# Reading an Interface: A Minibinder on a Strand-Rich Pneumococcal Surface

The surface covered here is mostly β-strand, with exposed backbone, greasy side chains and a few polar or charged groups, bordered by loops. It belongs to a ZmpA/ZmpB/ZmpC family metallo-endopeptidase-related protein from *Streptococcus pneumoniae*, possibly one domain of it. The binder is a 76-residue minibinder. All structures and binding effects below are computed estimates; none has been tested at the bench.

Target sequence: EYIHYIEKPVPKVNNVYYNFNELVRDMQEHPNDEFKLGADLNATNVSAFGKSYVTKDFKGKLLSDGDNHYTIHNLSRPLFGNVIGGTIKNINLGNVDINMPLANQV

Starting binder sequence: MTRKFKFKDKKGNSVELEIEITDKGVRVRGDVDINSPITLDESDSEAEIDFDPDEEPSDEELDKLIKYVLKKYKII

Structure prediction before any mutation:
């Protein structure tokens, strides 16, 4: 009658992202890959993996799809904990309000 | 203590940031525009930024400054 399936994750065609939570999740899982924004993204209420949204060392690429310059709005934590050889291109960060408390104590 | 960065290079990269440093930590507010490829590495947060206040920074100095600010203050 009604069958409830657990949907497999949608394969990333052209690695284009339309929401920030999925972008962060995938950059954390595949930090050497190329990631493209397909729209302006909003970081509000998105959970971070640690003191930064992505805690793995980022060595990949983050850019906007096509000839666009999309914006990630409202970062409240560092986007990456550490970028080591990674490249950022055609990305705006709007209205950041990043708080970095003292280490090991808040 | 409050530090302010407002600069734009010839490639269209820009930062307009207010950085508040207190005994509770660091707060960064503002906007960043990255129009050209910027590659960051571990050393970019350790670069010495030593501008002569009486001189305009060169394009190379602006590039180092943008990378330093982005890396040092964990914006990227």
């Amino acid at each position: 009658e009604y069958i409830h399936y657990i949907e497999k994750p949608v394969p990333k065609v052209n690695n284009v992202y339309y929401n920030f939570n999925e972008l962060v999740r995938d950059m954390q899982e595949h930090p050497n890959d190329e990631f493209k924004l397909g729209a302006d993204l909003n970081a509000t209420n998105v959970s971070a993996f640690g003191k930064s949204y992505v805690t793995k060392d980022f060595k990949g690429k983050l850019l906007s799809d096509g000839d666009n310059h999309y914006t990630i709005h409202n970062l409240s934590r560092p986007l990456f904990g550490n970028v080591i050889g990674g490249t950022i291109k055609n990305i705006n960060l709007g209205n950041v309000d990043i708080n970095m408390p003292l280490a090991n104590q808040v | 203590m409050t530090r302010k960065f407002k600069f734009k290079d010839k490639k269209g990269n820009s930062v307009e940031l207010e950085i508040e440093i207190t005994d509770k930590g660091v707060r960064v507010r503002g906007d960043v525009d990255i129009n050209s490829p910027i590659t960051l590495d571990e050393s970019d947060s350790e670069a010495e930024i030593d501008f002569d206040p009486d001189e305009e920074p060169s394009d190379e100095e602006l590039d180092k400054l943008i990378k330093y600010v982005l890396k040092k203050y964990k914006i990227i």

The binder's strand 3 (Val26 to Asp33) runs along target residues Asn92 to Met100, largely through backbone-backbone hydrogen bonds. Its Arg27 adds a salt bridge to target Asp97. Ile34 and strand 4 cover target Gly85 to Ile91, while helix 2 and the C-terminal tail reach the target's Pro78 to Val83 region. Each mutant below is compared with the running best, which at first is the starting design.

## 1. Gly30→Leu/Val32→Met

Both replacements sit in binder strand 3. Gly30 makes backbone hydrogen bonds with target Asn95 and Val96; Val32 does so with target Leu93 and also packs against it. The interaction between the target and the Gly30→Leu/Val32→Met variant is predicted to suffer, so the running best stays. Leu30 gains packing on target Val96, but Met32 loses its packing on Leu93, and binder Ile34, Glu42 and Lys74 each lose a packing contact. Perhaps the bulkier side chains disturb their neighbors.

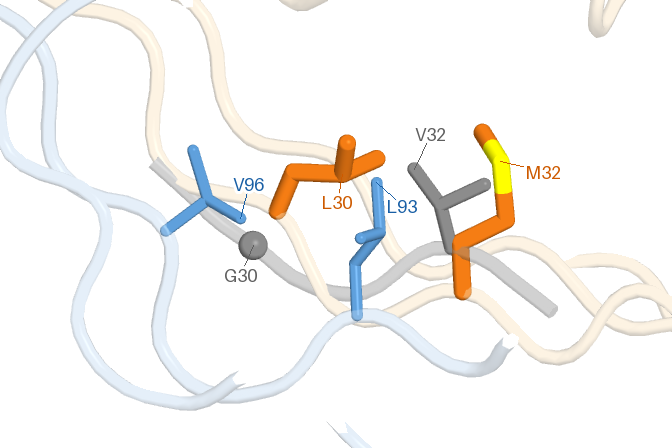
Close-up of Gly30→Leu/Val32→Met with target Leu93 and Val96; old side chains are gray, new ones orange, target residues blue. Only one of the repeated predictions is pictured each time, with dashes for its possible hydrogen bonds; some don't hold up in repeat predictions, and the text doesn't count them.

## 2. Gly30→Met/Ile34→Arg

Gly30 is replaced again, now alongside Ile34, at the end of strand 3. Ile34 packs on target Ile88 and makes backbone hydrogen bonds with target Asn90 and Ile91. The binder with Gly30→Met/Ile34→Arg should, by prediction, bind the target far less avidly than the running best, which is kept. The model finds no reliable placement for this mutant, so there are no new contacts to read. A charged Arg probably suits the greasy spot beside Ile88 poorly, though Met30 may share the blame.

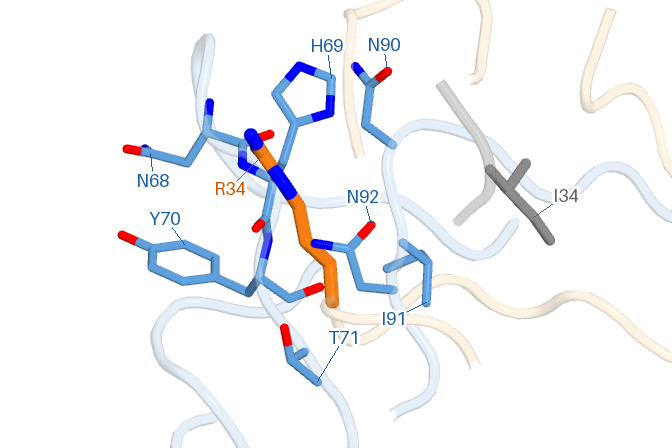
Close-up of Ile34→Arg, laid onto the earlier design's pose, with target His69, Asn90, Ile91 and Asn92 among the residues drawn.

## 3. Lys24→Asn/Val28→Ile

Lys24, in the loop before strand 3, and Val28, within the strand, make backbone hydrogen bonds with target Leu102 and Ile98 respectively. Grafting Lys24→Asn/Val28→Ile onto the running best leaves its predicted grip on the target about the same, and the running best stands. Both backbone pairings persist. Elsewhere, binder Ile34 gains packing on target Lys89, while Glu42 and Lys74 lose contacts. Backbone pairing may make these positions tolerant of a changed side chain.

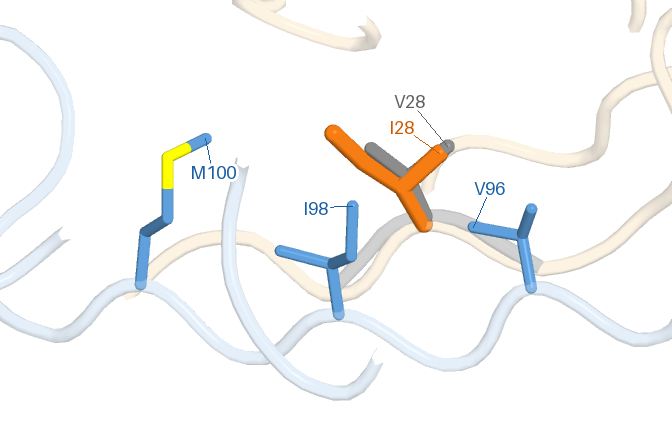
Close-up of Val28→Ile with target Val96, Ile98 and Met100.

## 4. Lys24→Arg/Glu42→Asp

Lys24 still pairs through its backbone with target Leu102. Glu42, at the start of helix 1, packs on target Ile84. The Lys24→Arg/Glu42→Asp variant of the binder is predicted to gain affinity, and both replacements are carried forward in a new running best. Arg24 keeps the backbone bond. Asp42 gives up Ile84 for a hydrogen bond to target Asn82, where a shorter acid plausibly fits a polar partner better. The two effects cannot be separated.

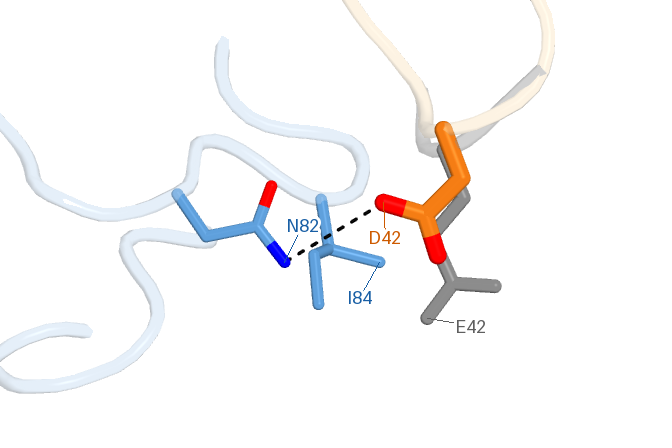
Close-up of Glu42→Asp with target Asn82 and Ile84.

## 5. Ile38→Leu/Lys72→Arg

Ile38, in binder strand 4, makes a backbone hydrogen bond with target Ile88. Lys72, in helix 2, has no steady target contact. Tried Ile38→Leu/Lys72→Arg; binding to the target holds roughly steady, per model, and the running best is unchanged. Leu38 keeps the backbone bond, Arg72 only grazes target Gln105, and binder Lys74 loses its hydrogen bond to the backbone of target Gly81. Ile and Leu are similar in size and greasiness, which fits the small effect.

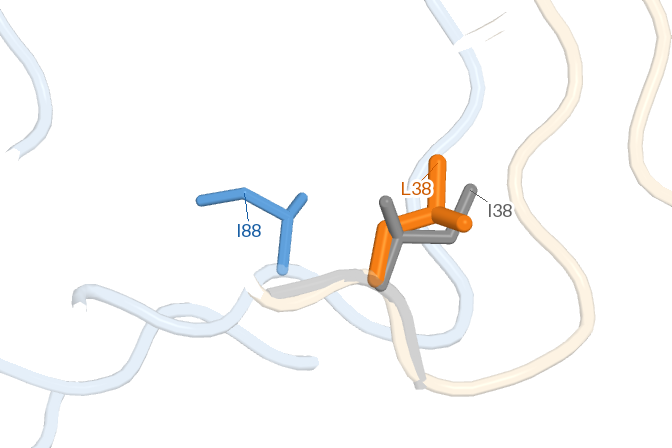
Close-up of Ile38→Leu with target Ile88.

## 6. Gly25→Asn/Leu40→Pro

Gly25 opens strand 3 and lightly touches target Met100, Pro101 and Leu102. Leu40, in strand 4, packs on target Val83 and makes backbone hydrogen bonds with target Gly85 and Gly86. Gly25→Asn/Leu40→Pro renders the binder far less potent at binding the target, according to the prediction, and the running best remains. No dependable pose emerges. Proline lacks the backbone N–H that strand pairing often uses, a likely part of the problem.

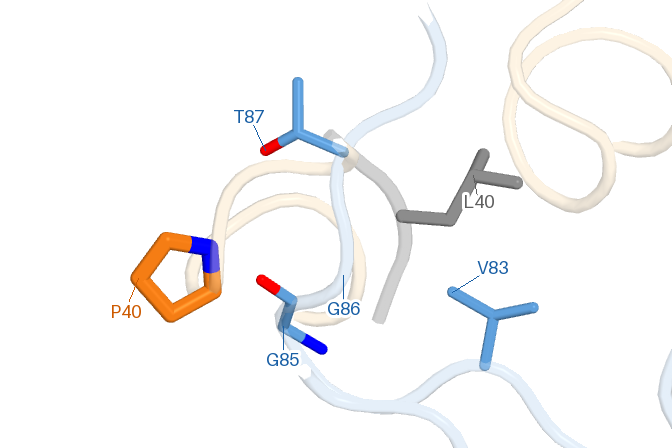
Close-up of Leu40→Pro, laid onto the earlier design's pose, with target Val83, Gly85, Gly86 and Thr87.

## 7. Asn35→Gln/Ile38→Asn

Loop residue Asn35 hydrogen-bonds to target His69 and packs against it; Ile38 pairs through its backbone with target Ile88. The interaction between the target and the Asn35→Gln/Ile38→Asn variant is predicted to suffer badly, so the running best stays. The mutant's position on the target cannot be trusted. Polar Asn38 may be less welcome than the Leu tried there before, but longer Gln35 could also contribute.

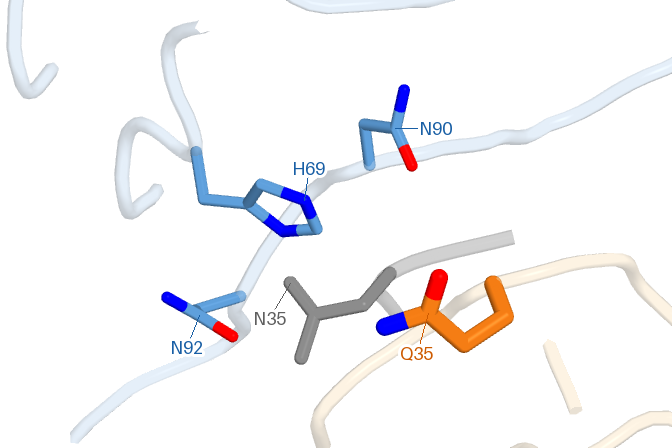
Close-up of Asn35→Gln with target His69, Asn90 and Asn92.

## 8. Ile34→Val/Pro37→Arg

Ile34 packs on target Ile88 and pairs with the backbone of target Asn90 and Ile91. Pro37, in the loop between the strands, packs on target Lys89. The binder with Ile34→Val/Pro37→Arg should, by prediction, bind far less avidly than the running best, which is retained. Its pose is too uncertain to interpret. Arg37 would bring positive charge toward Lys89, a plausible source of repulsion, while Val34 offers less greasy surface.

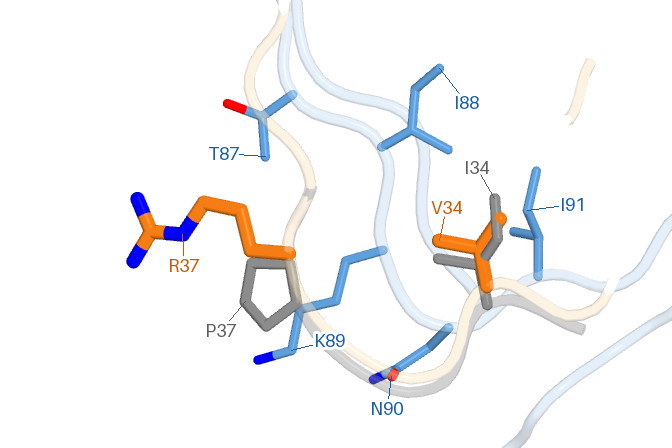
Close-up of Ile34→Val/Pro37→Arg with target Thr87, Ile88, Lys89, Asn90 and Ile91.

## 9. Asp23→Ile/Ile75→Tyr

Asp23 lies in the loop before strand 3 and grazes target Leu102. Ile75, in the C-terminal tail, makes light contact with target Leu75, Leu79, Leu93 and Ile98. Grafting Asp23→Ile/Ile75→Tyr onto the running best greatly loosens its predicted grip on the target, and neither replacement is kept. Tyr75 packs on target Val96, but binder Arg24, Asp42 and Lys74 lose contacts with target Leu102, Asn82 and Met100. The bulkier Tyr may force this rearrangement.

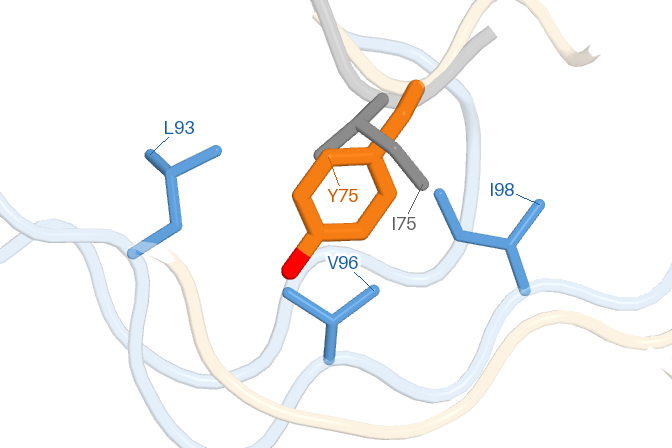
Close-up of Ile75→Tyr with target Leu93, Val96 and Ile98.

## 10. Asp33→Glu/Leu40→Val

Asp33, near the end of strand 3, packs on target Asn92. Leu40 packs on target Val83 and pairs with the backbone of Gly85 and Gly86. The Asp33→Glu/Leu40→Val variant of the binder is predicted to lose affinity, leaving the running best in place. Glu33 still packs on Asn92, and Val40 keeps the backbone bonds but not the Val83 contact. Binder Ile76 also loses its packing on target Phe80, Ile88 and Leu93, a loss of greasy contact that may matter.

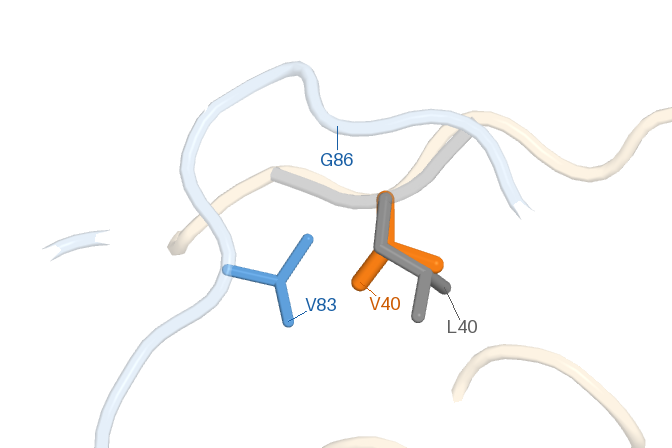
Close-up of Leu40→Val with target Val83 and Gly86.

## 11. Pro37→Arg/Leu40→His

Pro37 packs on target Lys89, and Leu40 on target Val83. Tried Pro37→Arg/Leu40→His; binding to the target drops sharply, per model, and the running best stands. Again the model commits to no placement, so contacts cannot explain the fall. Positive charge near Lys89 and a polar ring in place of greasy Leu40 are both reasonable suspects.

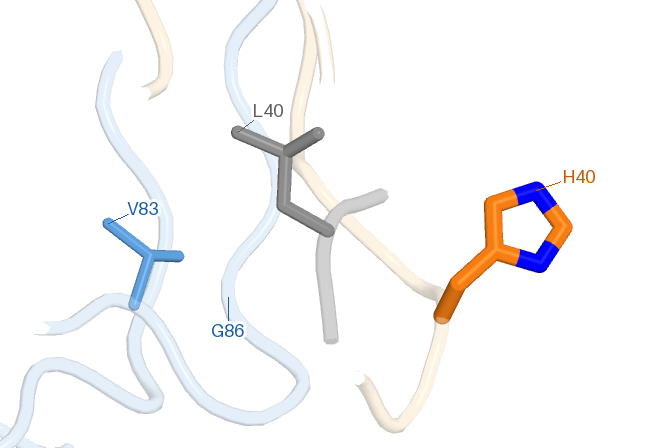
Close-up of Leu40→His, laid onto the earlier design's pose, with target Val83 and Gly86.

## 12. Gly30→Leu/Asp33→His

Gly30 pairs with the backbone of target Asn95 and Val96; Asp33 packs on target Asn92. Gly30→Leu/Asp33→His renders the binder far less potent at binding the target, by prediction, and is set aside. The whole pose shifts: Leu30 only brushes target Leu93, His33 has no steady contact, and binder Arg24, Asn35 and Asp42 lose theirs. Added bulk at position 30 may contribute, but the pair leaves the cause open.

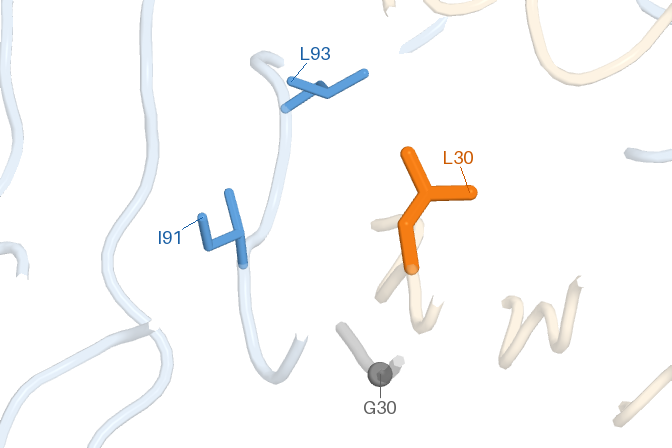
Close-up of Gly30→Leu with target Ile91 and Leu93, the old binder laid onto the new pose.

## 13. Gly30→Thr/Ile34→Val

Both positions return: Gly30 with its backbone bonds to target Asn95 and Val96, Ile34 with its packing on target Ile88 and backbone bonds to Asn90 and Ile91. The interaction between the target and the Gly30→Thr/Ile34→Val variant is predicted to suffer severely, so the running best is kept. No trustworthy pose is available. Both replacements change side-chain size, but their separate effects are unknown.

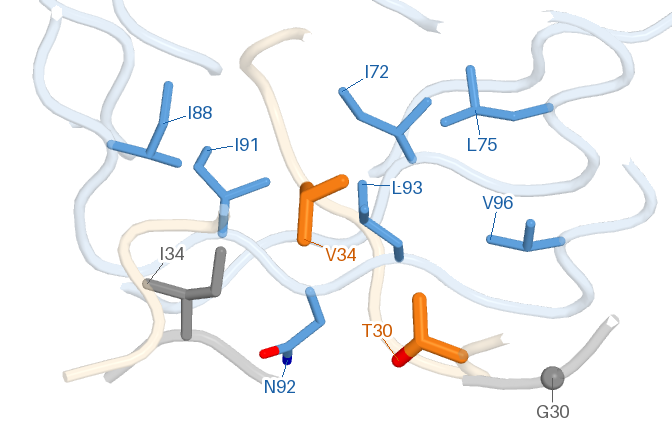
Close-up of Gly30→Thr/Ile34→Val, laid onto the earlier design's pose, with target Ile88, Ile91, Leu93 and Val96 among the residues drawn.

## 14. Gly25→Ser/Pro37→Glu

Gly25 lightly touches target Met100, Pro101 and Leu102, and Pro37 packs on target Lys89. The binder with Gly25→Ser/Pro37→Glu should bind the target about as avidly as the running best, by prediction, and so does not replace it. Ser25 adds a light touch on target Asn99, and Glu37 still packs on Lys89, where opposite charges are compatible. Binder Thr39, Asp42 and Lys71 lose hydrogen bonds, while Thr39, Asp41 and Asp42 gain packing.

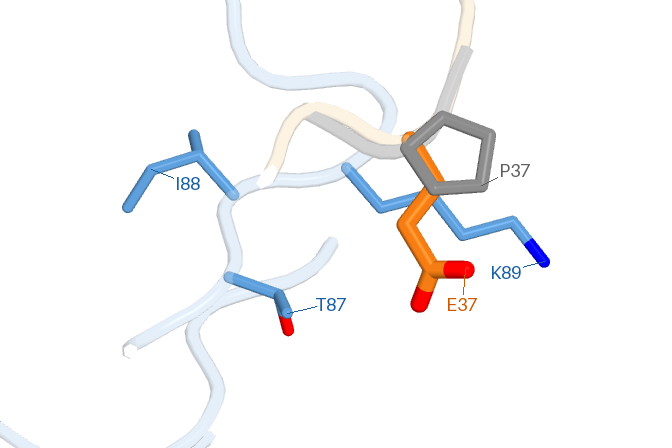
Close-up of Pro37→Glu with target Thr87, Ile88 and Lys89.

## 15. Asp33→Gln/Lys71→Arg

Asp33 packs on target Asn92. Lys71, in helix 2, hydrogen-bonds to target Asn82 and to the backbone of Val83. Grafting Asp33→Gln/Lys71→Arg onto the running best improves its predicted grip on the target, and both replacements are carried forward. Gln33 still packs on Asn92. Arg71 now hydrogen-bonds to the backbone of target Phe80 and Gly81 and packs on Val83. Binder Asp41 and Asp42 gain hydrogen bonds to target Gly85 and Val83, though Leu40 loses its Val83 packing. Arg's larger polar group may help it reach more partners.

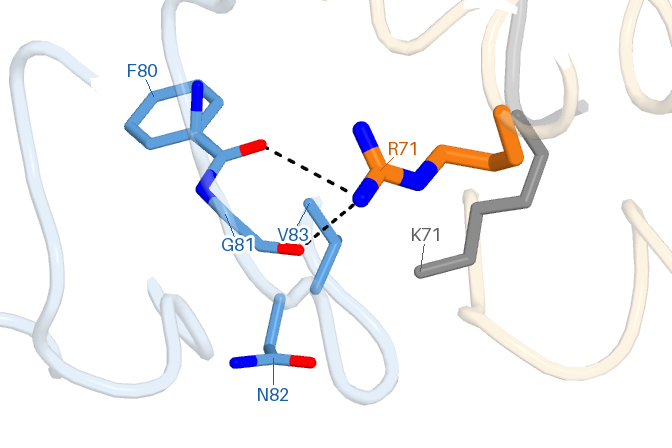
Close-up of Lys71→Arg with target Phe80, Gly81, Asn82 and Val83.

## 16. Asp42→Val/Lys74→Gln

In the new running best, Asp42 packs on target Asn82 and Val83 and hydrogen-bonds to the Val83 backbone through both its own backbone and its side chain. Lys74 packs on target Pro78 and hydrogen-bonds to the backbone of Gly81. The Asp42→Val/Lys74→Gln variant of the binder is predicted to lose affinity, so the running best stays. Val42 merely grazes target Asn82 to Ile84; Gln74 packs on Pro78 and Met100 but loses the Gly81 bond. Val cannot replace the acid's side-chain hydrogen bond, a likely part of the cost.

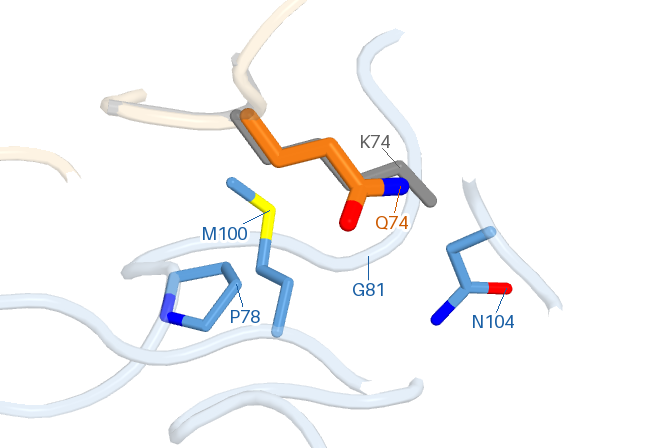
Close-up of Lys74→Gln with target Pro78, Gly81, Met100 and Asn104.

## What this target wants from a binder

The overall best is the running best from mutant 15, carrying Lys24→Arg, Asp33→Gln, Glu42→Asp and Lys71→Arg. It is predicted to bind far better than the starting design.

Final binder sequence: MTRKFKFKDKKGNSVELEIEITDRGVRVRGDVQINSPITLDDSDSEAEIDFDPDEEPSDEELDKLIKYVLRKYKII

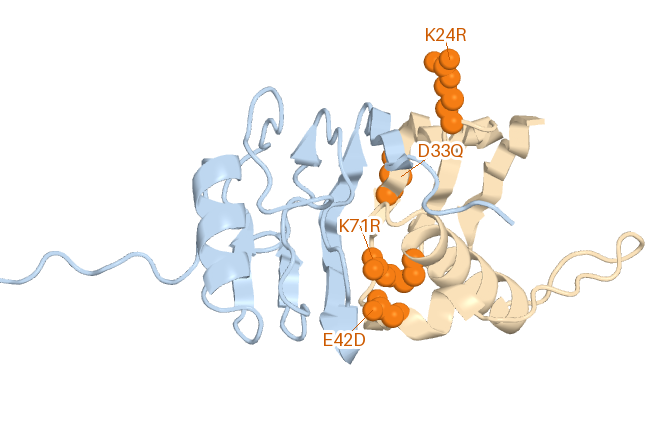
The whole final complex, target pale blue and binder pale orange, with side chains that differ from the start as orange spheres.

The predictions favor keeping the strand pairing intact and tuning the polar rim. At position 30, keep Gly: Leu, Met and Thr all accompany losses, though never alone. At 34, keep greasy Ile; Arg and even Val appear only in mutants that fare far worse. At 40, Leu is the safest choice seen, with Pro, Val and His all in weaker mutants, although its packing on target Val83 is not essential in the final model. At 38, Leu is tolerated, while Asn is doubtful.

Near target Lys89, position 37 accepts Pro or Glu; avoid Arg, which appears in two failed pairs. Around target Phe80 to Val83, favor Asp at 42 and Arg at 71, with Lys at 74, where side chains can hydrogen-bond. At 33, Gln belongs to the best design, but its own share of the gain is unknown. Arg27, facing target Asp97, was never varied; its salt bridge is a sensible feature to keep, not a tested one.